# Designing a minibinder for the flagellar protein FliJ

The target is FliJ from Ammoniphilus: MTFIFPLQKVLDVKEKEKQQAQQELGFSLKKQLDIEENMNALAQRRASLESRMLQVNQGFRACELLDQQRYLTFLDEKMDRLQNNLRQTVKEVEIKQTVLSEKSVDEKVWQNWKQELRERHQQAVRKQEQDELDEIATIRFFREQRVW

The starting binder, and first template, is: MNLEEFFAETLGEDLTEVIKEAFEKVYGRPIQDIEERASLMSAVLEVIFLAFENPDTSWDELFEKAEEIEDELLRKAVAEVLRIFREKYEEAQ

Computed backbone of the complex, before any changes:
């Protein structure tokens, strides 16, 4: 006798919902990594510029220092924007992690329910088979006793 | 429409929202962790299983099964889930 789970269509939907939540989390994590890479590159560029400014000899470099200071300010402003974007993306990742956890638990509850029904079905099959064997043994025992 | 057919059509779309609604009404707060959600969902499915064992199962039999739950708040929440689904069933008739 074959086990058929009557709500398999619902379970399939829950599996797809979990997969979609995994994909959305993956996208948000990639976005976070991209921002972090950009921030690291920007920090390296700022450090390199600052080091060069400290090594510049004195003299009439006022217009050069002003241009370098303007560029440094631009880098700092860009870093601030990336930090804000990172903060927002980290919040997005946390939301997606919560959604994935919820969908994973939903799928697990439905999988456990399917497994429970499968076990009940297997118990019913084993009981039916044992009852049939007991009936056969009873018939054979009485037939053998009649010879006597 | 018997209850087995009704639940087969409605659980996939409605159970999550009905669980949330029933929990908030009985516990006086939203669900705070995934264990609370899983416990209520599992208890509801265990009760509803009667309809899949016997297509002639009545609403009264489902509510009676729910009364076997030992934890008072869980018992009330499962009963509220059943009440909401009964209301949906009666509207669909």
């Amino acid at each position: 006798m074959t086990f058929i789970f009557p709500l398999q269509k619902v379970l399939d939907v829950k599996e797809k919902e979990k997969q979609q939540a995994q994909q959305e989390l993956g996208f948000s994590l990639k976005k976070q990594l991209d921002i972090e890479e950009n921030m690291n590159a920007l920090a390296q560029r700022r450090a390199s510029l600052e080091s060069r400014m400290l090594q510049v000899n004195q003299g009439f470099r006022a217009c050069e220092l002003l241009d370098q200071q303007r560029y440094l300010t631009f880098l700092d402003e860009k870093m601030d924007r990336l930090q804000n974007n990172l903060r927002q993306t980290v919040k997005e990742v946390e939301i997606k992690q919560t959604v994935l956890s919820e969908k994973s638990v939903d799928e697990k509850v439905w999988q456990n329910w399917k497994q429970e029904l499968r076990e009940r079905h297997q118990q019913a099959v084993r009981k039916q088979e044992q009852d049939e064997l007991d009936e056969i043994a009873t018939i054979r025992f009485f037939r053998e006793q009649r010879v006597w | 429409m018997n209850l087995e057919e009704f639940f087969a059509e409605t659980l996939g779309e409605d159970l999550t929202e009905v669980i949330k609604e029933a929990f908030e009404k009985v516990y006086g707060r939203p669900i705070q962790d995934i264990e609370e959600r899983a416990s209520l969902m599992s208890a509801v499915l265990e009760v509803i299983f009667l309809a899949f064992e016997n297509p002639d199962t009545s609403w009264d039999e489902l509510f009676e099964k729910a009364e076997e739950i030992e934890d008072e708040l869980l018992r009330k929440a499962v009963a509220e889930v059943l009440r909401i689904f009964r209301e949906k069933y009666e509207e669909a008739q």

Every structure and change in binding here is computed rather than measured.

## Helix 1 and the face of helix 2

The binder's Ala8, in helix 1, only grazes the target's Leu7. How would you describe the impact of A8Y on binding?

Result: Negligible, by prediction. Tyr8 rests against target Leu7, but the added contact brings no clear benefit, and the template stays.

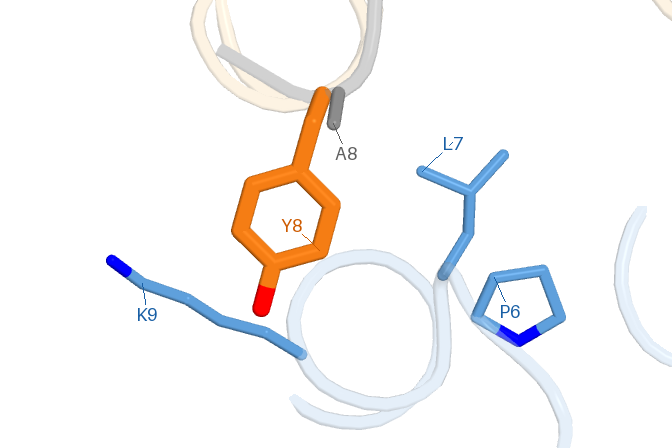
A8Y near target Pro6, Leu7 and Lys9, with the old side chain gray, the new one orange and target residues blue. Throughout, dashed lines are the polar contacts of just the one model drawn; only those that persist from model to model count as bonds in the text.

Binder Ala8 brushes target Leu7, while in helix 2, Ile34 lies against target Val105 and Met41 against Asp106 and Val109. What does A8E+I34P+M41K do to binding?

Result: It weakens predicted binding, and the mutant is dropped. No reliable bound arrangement emerges, so there are no new contacts to interpret, and no single substitution can be blamed.

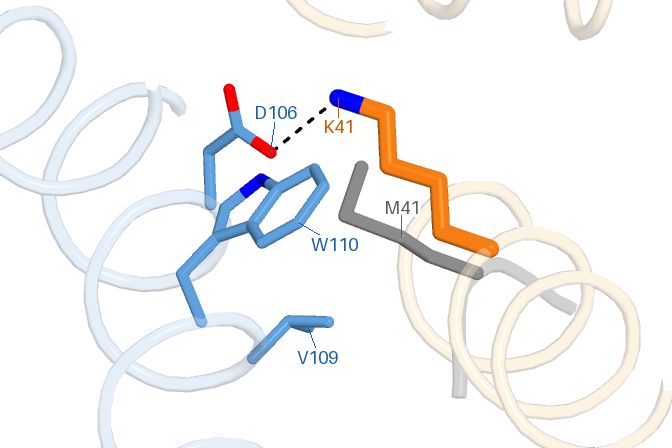
M41K beside target Asp106, Val109 and Trp110.

In binder helix 2, Ala38 skims target Val105 and Val109, Leu45 sits against Trp110 and Trp113, and Glu46 touches Trp113 while forming a salt bridge with Arg120. Does A38E+L45E+E46V sacrifice binding strength?

Result: Yes, predicted strength falls sharply, and the template stays. The mutant's placement is uncertain. Putting two carboxylates against nonpolar surface while removing a salt bridge is plausibly costly.

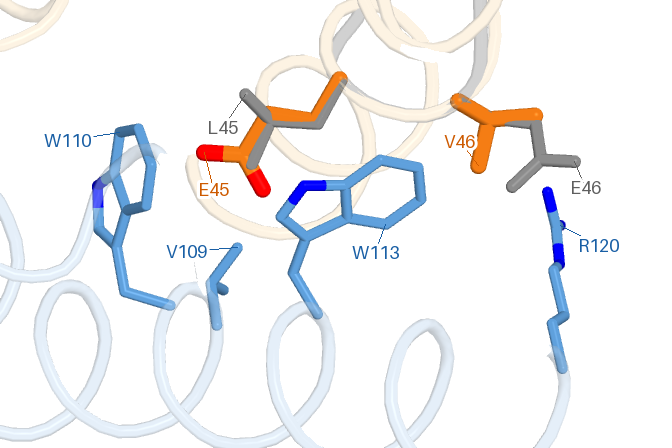
L45E and E46V laid onto the template's pose, with target Val109, Trp110, Trp113 and Arg120.

Binder Ile34 meets target Val105, Met41 meets Asp106 and Val109, and Phe49 covers Trp113, Leu117 and Arg120. How would you describe the impact of I34P+M41E+F49L?

Result: Negative, in the prediction, so the mutant is set aside. It has no dependable docked structure. Glu41 might repel target Asp106, though its effect is not isolated.

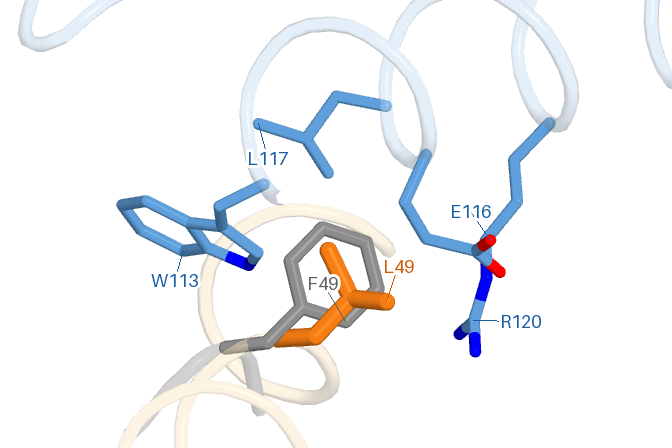
F49L among target Trp113, Glu116, Leu117 and Arg120.

Binder Thr16, in helix 1, lightly touches target Lys14 and Asp106, while the loop residues Asp33 and Asn54 make no lasting contact. What does T16N+D33S+N54D do to binding?

Result: Nothing notable; predicted binding holds steady and the template stays. Asn16 keeps the same faint contacts and both loop positions stay clear, suggesting tolerance for these polar exchanges.

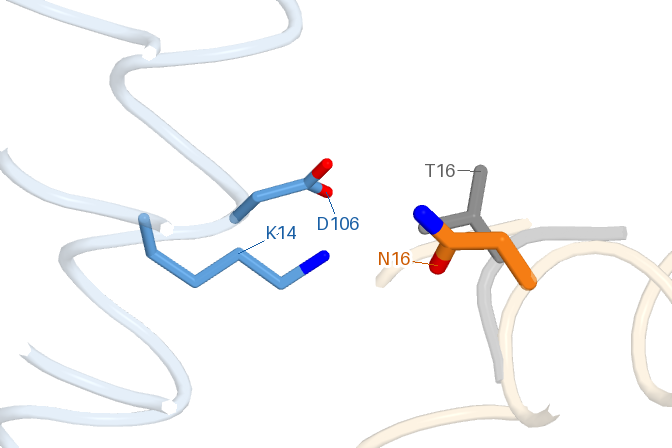
T16N near target Lys14 and Asp106.

Binder Ile34 contacts target Val105, Arg37 forms a salt bridge with Asp106, and Leu45 contacts Trp110 and Trp113. Does I34F+R37K+L45Y sacrifice binding strength?

Result: Yes, the predicted loss is large, and the mutant is discarded. Its binding mode is unresolved. Lysine keeps the positive charge, so the bulk of Phe34 or the hydroxyl of Tyr45 may be the more likely problem.

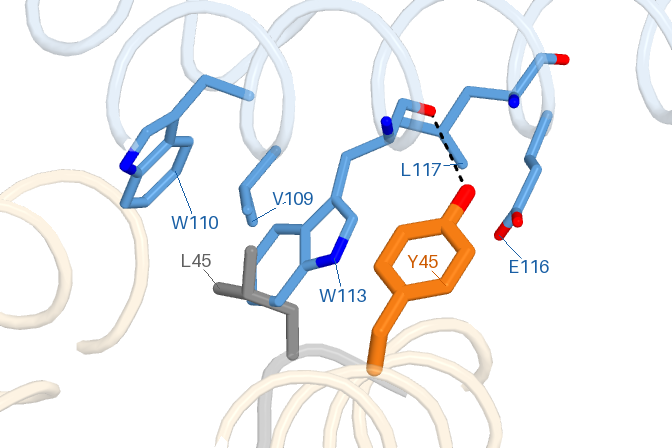
L45Y with target Val109, Trp110, Trp113, Glu116 and Leu117.

Binder Ser42, in helix 2, just reaches target Val109. How would you describe the impact of S42M?

Result: Negligible, as computed, leaving the template unchanged. Met42 extends over target Val109 and Trp113, and binder Arg37 gains a hydrogen bond to the backbone of target Glu102. More contacts do not guarantee a better design.

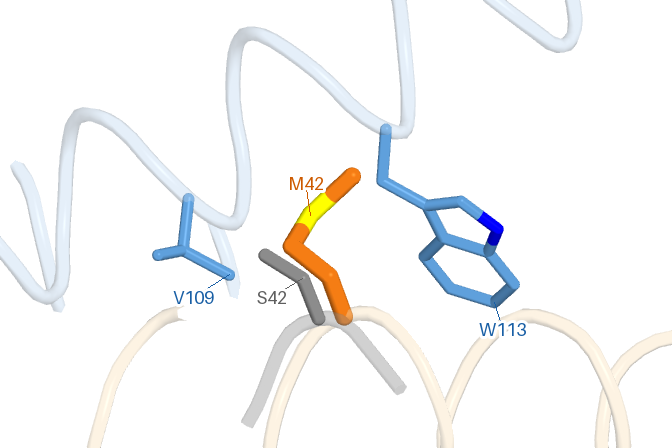
S42M beside target Val109 and Trp113.

Binder Ala8 sits at the fringe of target Leu7. What does A8S do to binding?

Result: Predicted binding holds steady, and alanine stays. Ser8 grazes target Leu7 and Val10. With both tyrosine and serine tolerated, this position seems to contribute little.

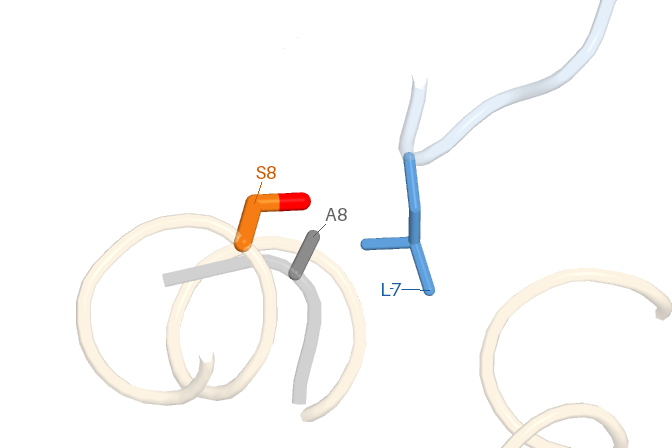
A8S near target Leu7.

## Around the target's tryptophans

Binder Arg37 pairs with target Asp106, Ser42 brushes Val109, and Leu45 leans on Trp110 and Trp113. Does R37N+S42A+L45F sacrifice binding strength?

Result: Yes, predicted strength drops, and the template stays. No trustworthy complex emerges. Neutral asparagine cannot maintain the salt bridge, which is a possible but unproven cause.

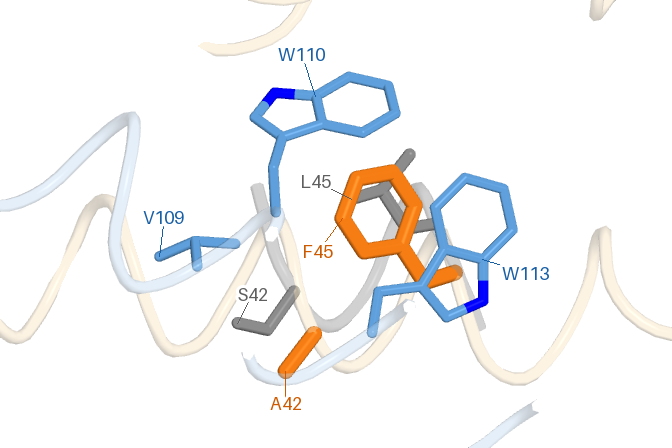
L45F and S42A with target Val109, Trp110 and Trp113.

Binder Phe49, in helix 2, lies across target Trp113, Leu117 and Arg120. How would you describe the impact of F49T?

Result: Strongly positive, by prediction, and this mutant becomes the template. Thr49 hydrogen-bonds to target Trp113 while still contacting Leu117 and Arg120. The binder's Leu45 gains a backbone hydrogen bond to Trp113, its Leu11 reaches target Leu7, and both leucines leave Trp110. Binder Glu46 also approaches the like-charged target Glu116.

A small polar side chain probably lets the helix settle against Trp113 and satisfy the NH of its indole ring. Leucine, tried here only alongside other substitutions, has no hydroxyl to offer.

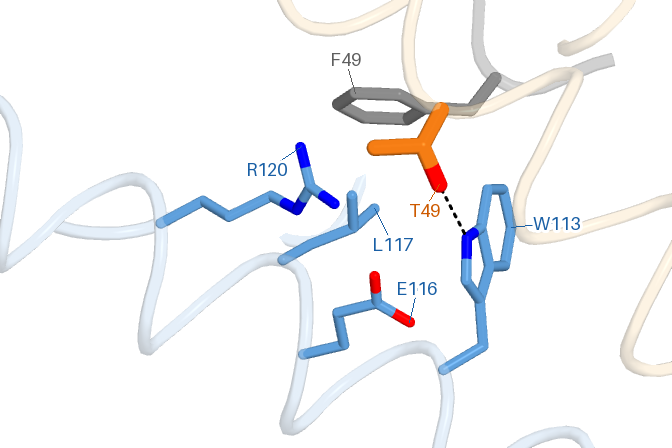
F49T among target Trp113, Glu116, Leu117 and Arg120.

In the new template, Ile34 contacts target Ser101, Glu102 and Val105, Arg37 pairs with Asp106, and Leu45 touches Trp113 and hydrogen-bonds to it through the backbone. What does I34P+R37K+L45F do to binding?

Result: It strengthens predicted binding, and all three substitutions are carried forward. Pro34 sits on target Glu102 and Val105, Lys37 keeps the salt bridge, and Phe45 spans Val109, Trp110 and Trp113. Binder Leu11 and Ile48 now reach Trp113, and Met41 reaches Trp110.

The phenyl ring may fill this nonpolar patch better, and proline often suits the start of a helix, but neither effect is isolated. Each substitution appeared earlier in a poorer mutant, so the accompanying residues, perhaps including Thr49, evidently matter.

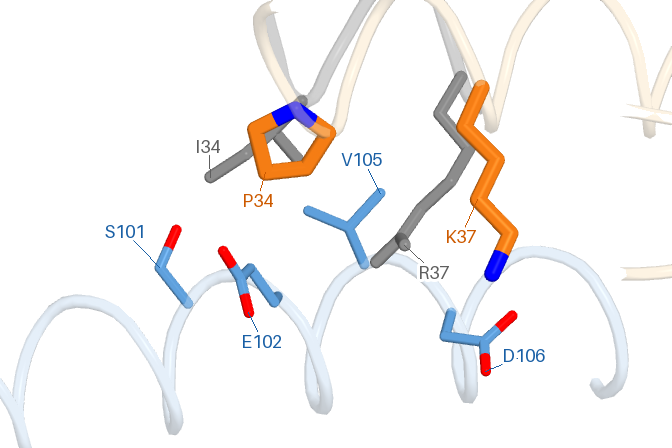
I34P and R37K with target Ser101, Glu102, Val105 and Asp106.

Binder Met41 now bridges target Val109 and Trp110. Does M41T sacrifice binding strength?

Result: No, predicted strength is preserved, though the template keeps methionine. The shorter Thr41 touches only Val109, so the reach to Trp110 appears dispensable.

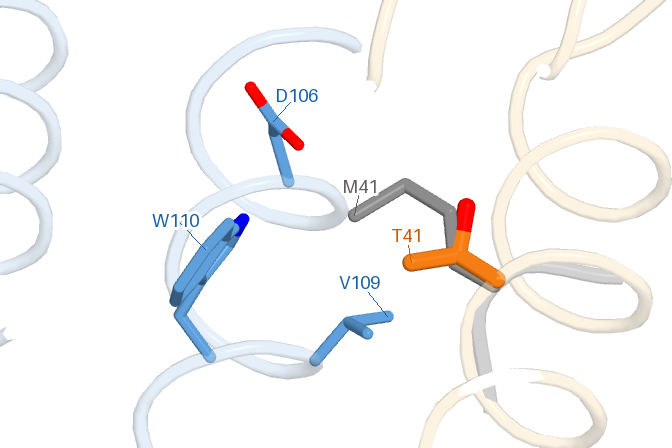
M41T near target Asp106, Val109 and Trp110.

Binder Ser42 skims target Val109, Ile48 in helix 2 rests on Trp113, and Glu91 in helix 4 has no persistent contact. How would you describe the impact of S42A+I48L+E91A?

Result: Negligible, in the prediction, and the template stays. Ala42 still skims Val109, Ala91 stays clear, and Leu48 loosens from Trp113. Binder Phe45 gains a backbone hydrogen bond to Trp113 and Phe52 reaches target Leu117, perhaps compensating.

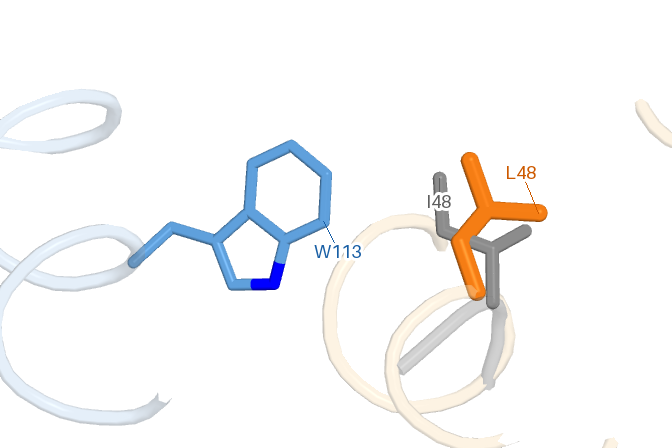
I48L beside target Trp113.

## Helix 2 and its surroundings

Binder Ser39, in helix 2, makes no stable contact with the target. What does S39R do to binding?

Result: Nothing notable is predicted, and serine stays. Even the long Arg39 finds no partner, probably because it points away from the target.

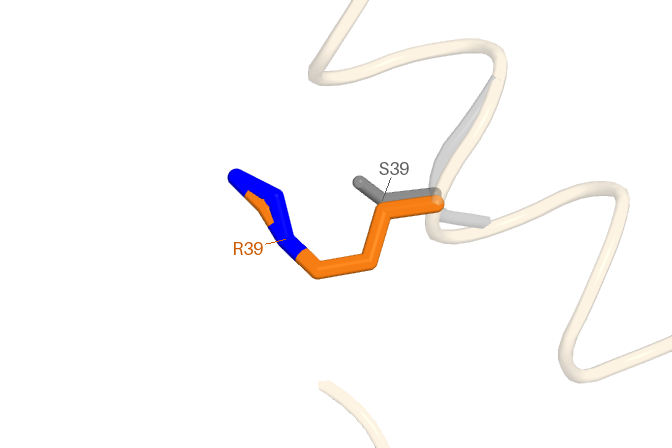
S39R, with no target residue close enough to draw.

Binder Glu9, in helix 1, has no steady partner, Pro34 touches target Glu102 and Val105, and Met41 touches Val109 and Trp110. Does E9A+P34S+M41K sacrifice binding strength?

Result: No, computed strength is preserved, and the template stays. Ala9 remains clear, Ser34 keeps proline's contacts, and binder Phe52 reaches target Leu117. Lys41 takes over the salt bridge with target Asp106 from Lys37, but approaches the like-charged target Lys14. Trading one bridge for another may explain the even outcome.

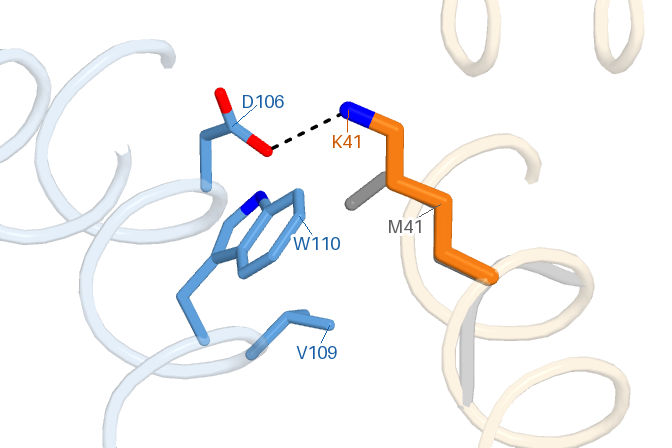
M41K with target Asp106, Val109 and Trp110.

Binder Phe7, in helix 1, grazes target Leu7. In helix 2, Phe45 covers target Val109, Trp110 and Trp113, and Phe52 meets Pro6, Leu7 and Trp113. How would you describe the impact of F7Y+F45W+F52I?

Result: Strongly negative, by prediction, and the mutant is dropped. Tyr7 presses on Leu7, but Trp45 loses Val109, Ile52 retains only Pro6, and binder Leu11 leaves Trp113. An oversized ring at 45 and a smaller side chain at 52 could both disrupt the nonpolar cluster.

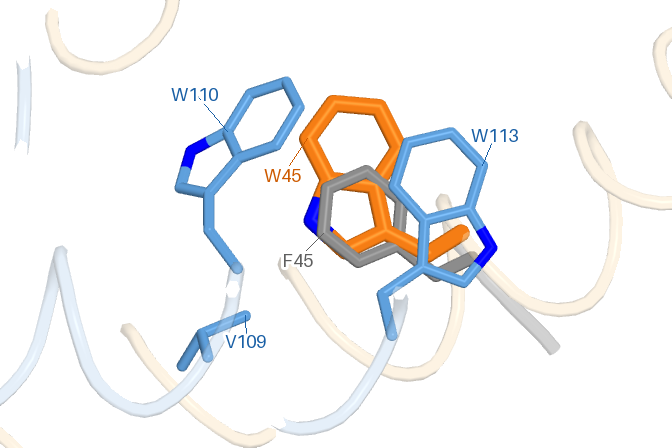
F45W against target Val109, Trp110 and Trp113.

Binder Asp33, in the loop before helix 2, has no lasting target contact. What does D33T do to binding?

Result: Predicted binding holds steady, and aspartate stays. Thr33, like serine earlier, remains off the interface, which likely explains the tolerance.

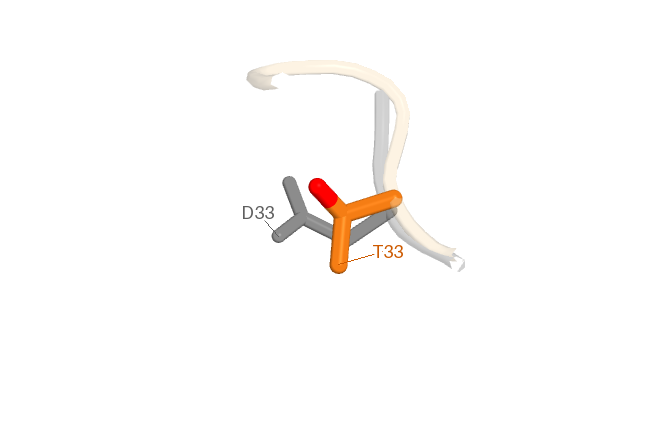
D33T, with no target residue near enough to show.

Binder Ser42 makes glancing contact with target Val109. Does S42A sacrifice binding strength?

Result: No, predicted strength is preserved, and the template stays. Ala42 makes the same light contact, so the hydroxyl seems unnecessary. This also makes S42A an unlikely cause of the earlier R37N+S42A+L45F loss.

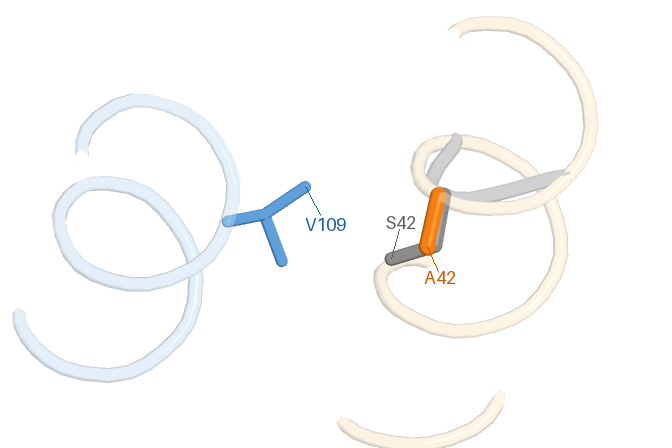
S42A near target Val109.

## The whole interface

The best design carries I34P+R37K+L45F+F49T and is predicted to bind far better than the start, with a confidently modelled interface.

Its sequence is: MNLEEFFAETLGEDLTEVIKEAFEKVYGRPIQDPEEKASLMSAVFEVITLAFENPDTSWDELFEKAEEIEDELLRKAVAEVLRIFREKYEEAQ

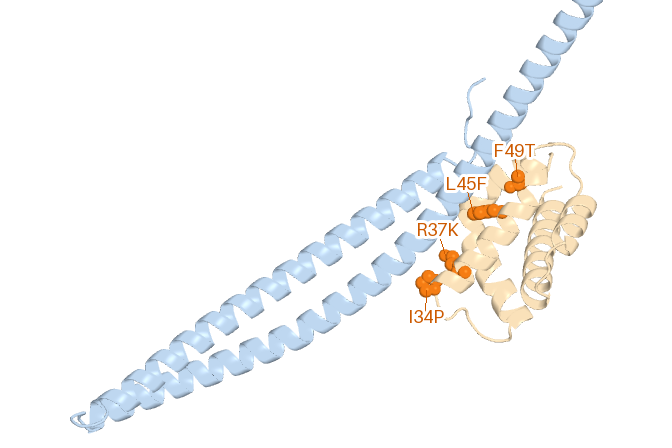
The final complex, with the target pale blue, the binder pale orange and side chains that differ from the start as orange spheres.

The predictions favor a close nonpolar fit around target Trp113, supplied by binder Leu11, Phe45, Ile48 and Phe52. Phe45 also covers target Val109 and Trp110, Leu15 adds to the Trp110 contact, and Phe52 reaches Pro6 and Leu7. At binder position 49 they favor small, hydrogen-bonding threonine over phenylalanine, the only gain traced to a single substitution.

On either side, the modelled interface uses complementary charges: binder Lys37 pairs with target Asp106, and Glu46 and Glu53 with Arg120. Proline or serine fits at binder position 34, while 8, 33, 39, 41 and 42 tolerate some variety.

The predictions caution against glutamate facing the nonpolar patch or Asp106, removing salt bridges, tyrosine or tryptophan at 45, and shrinking Phe52. Each warning comes from mutants with several substitutions, so it is less certain than the preference for Thr49.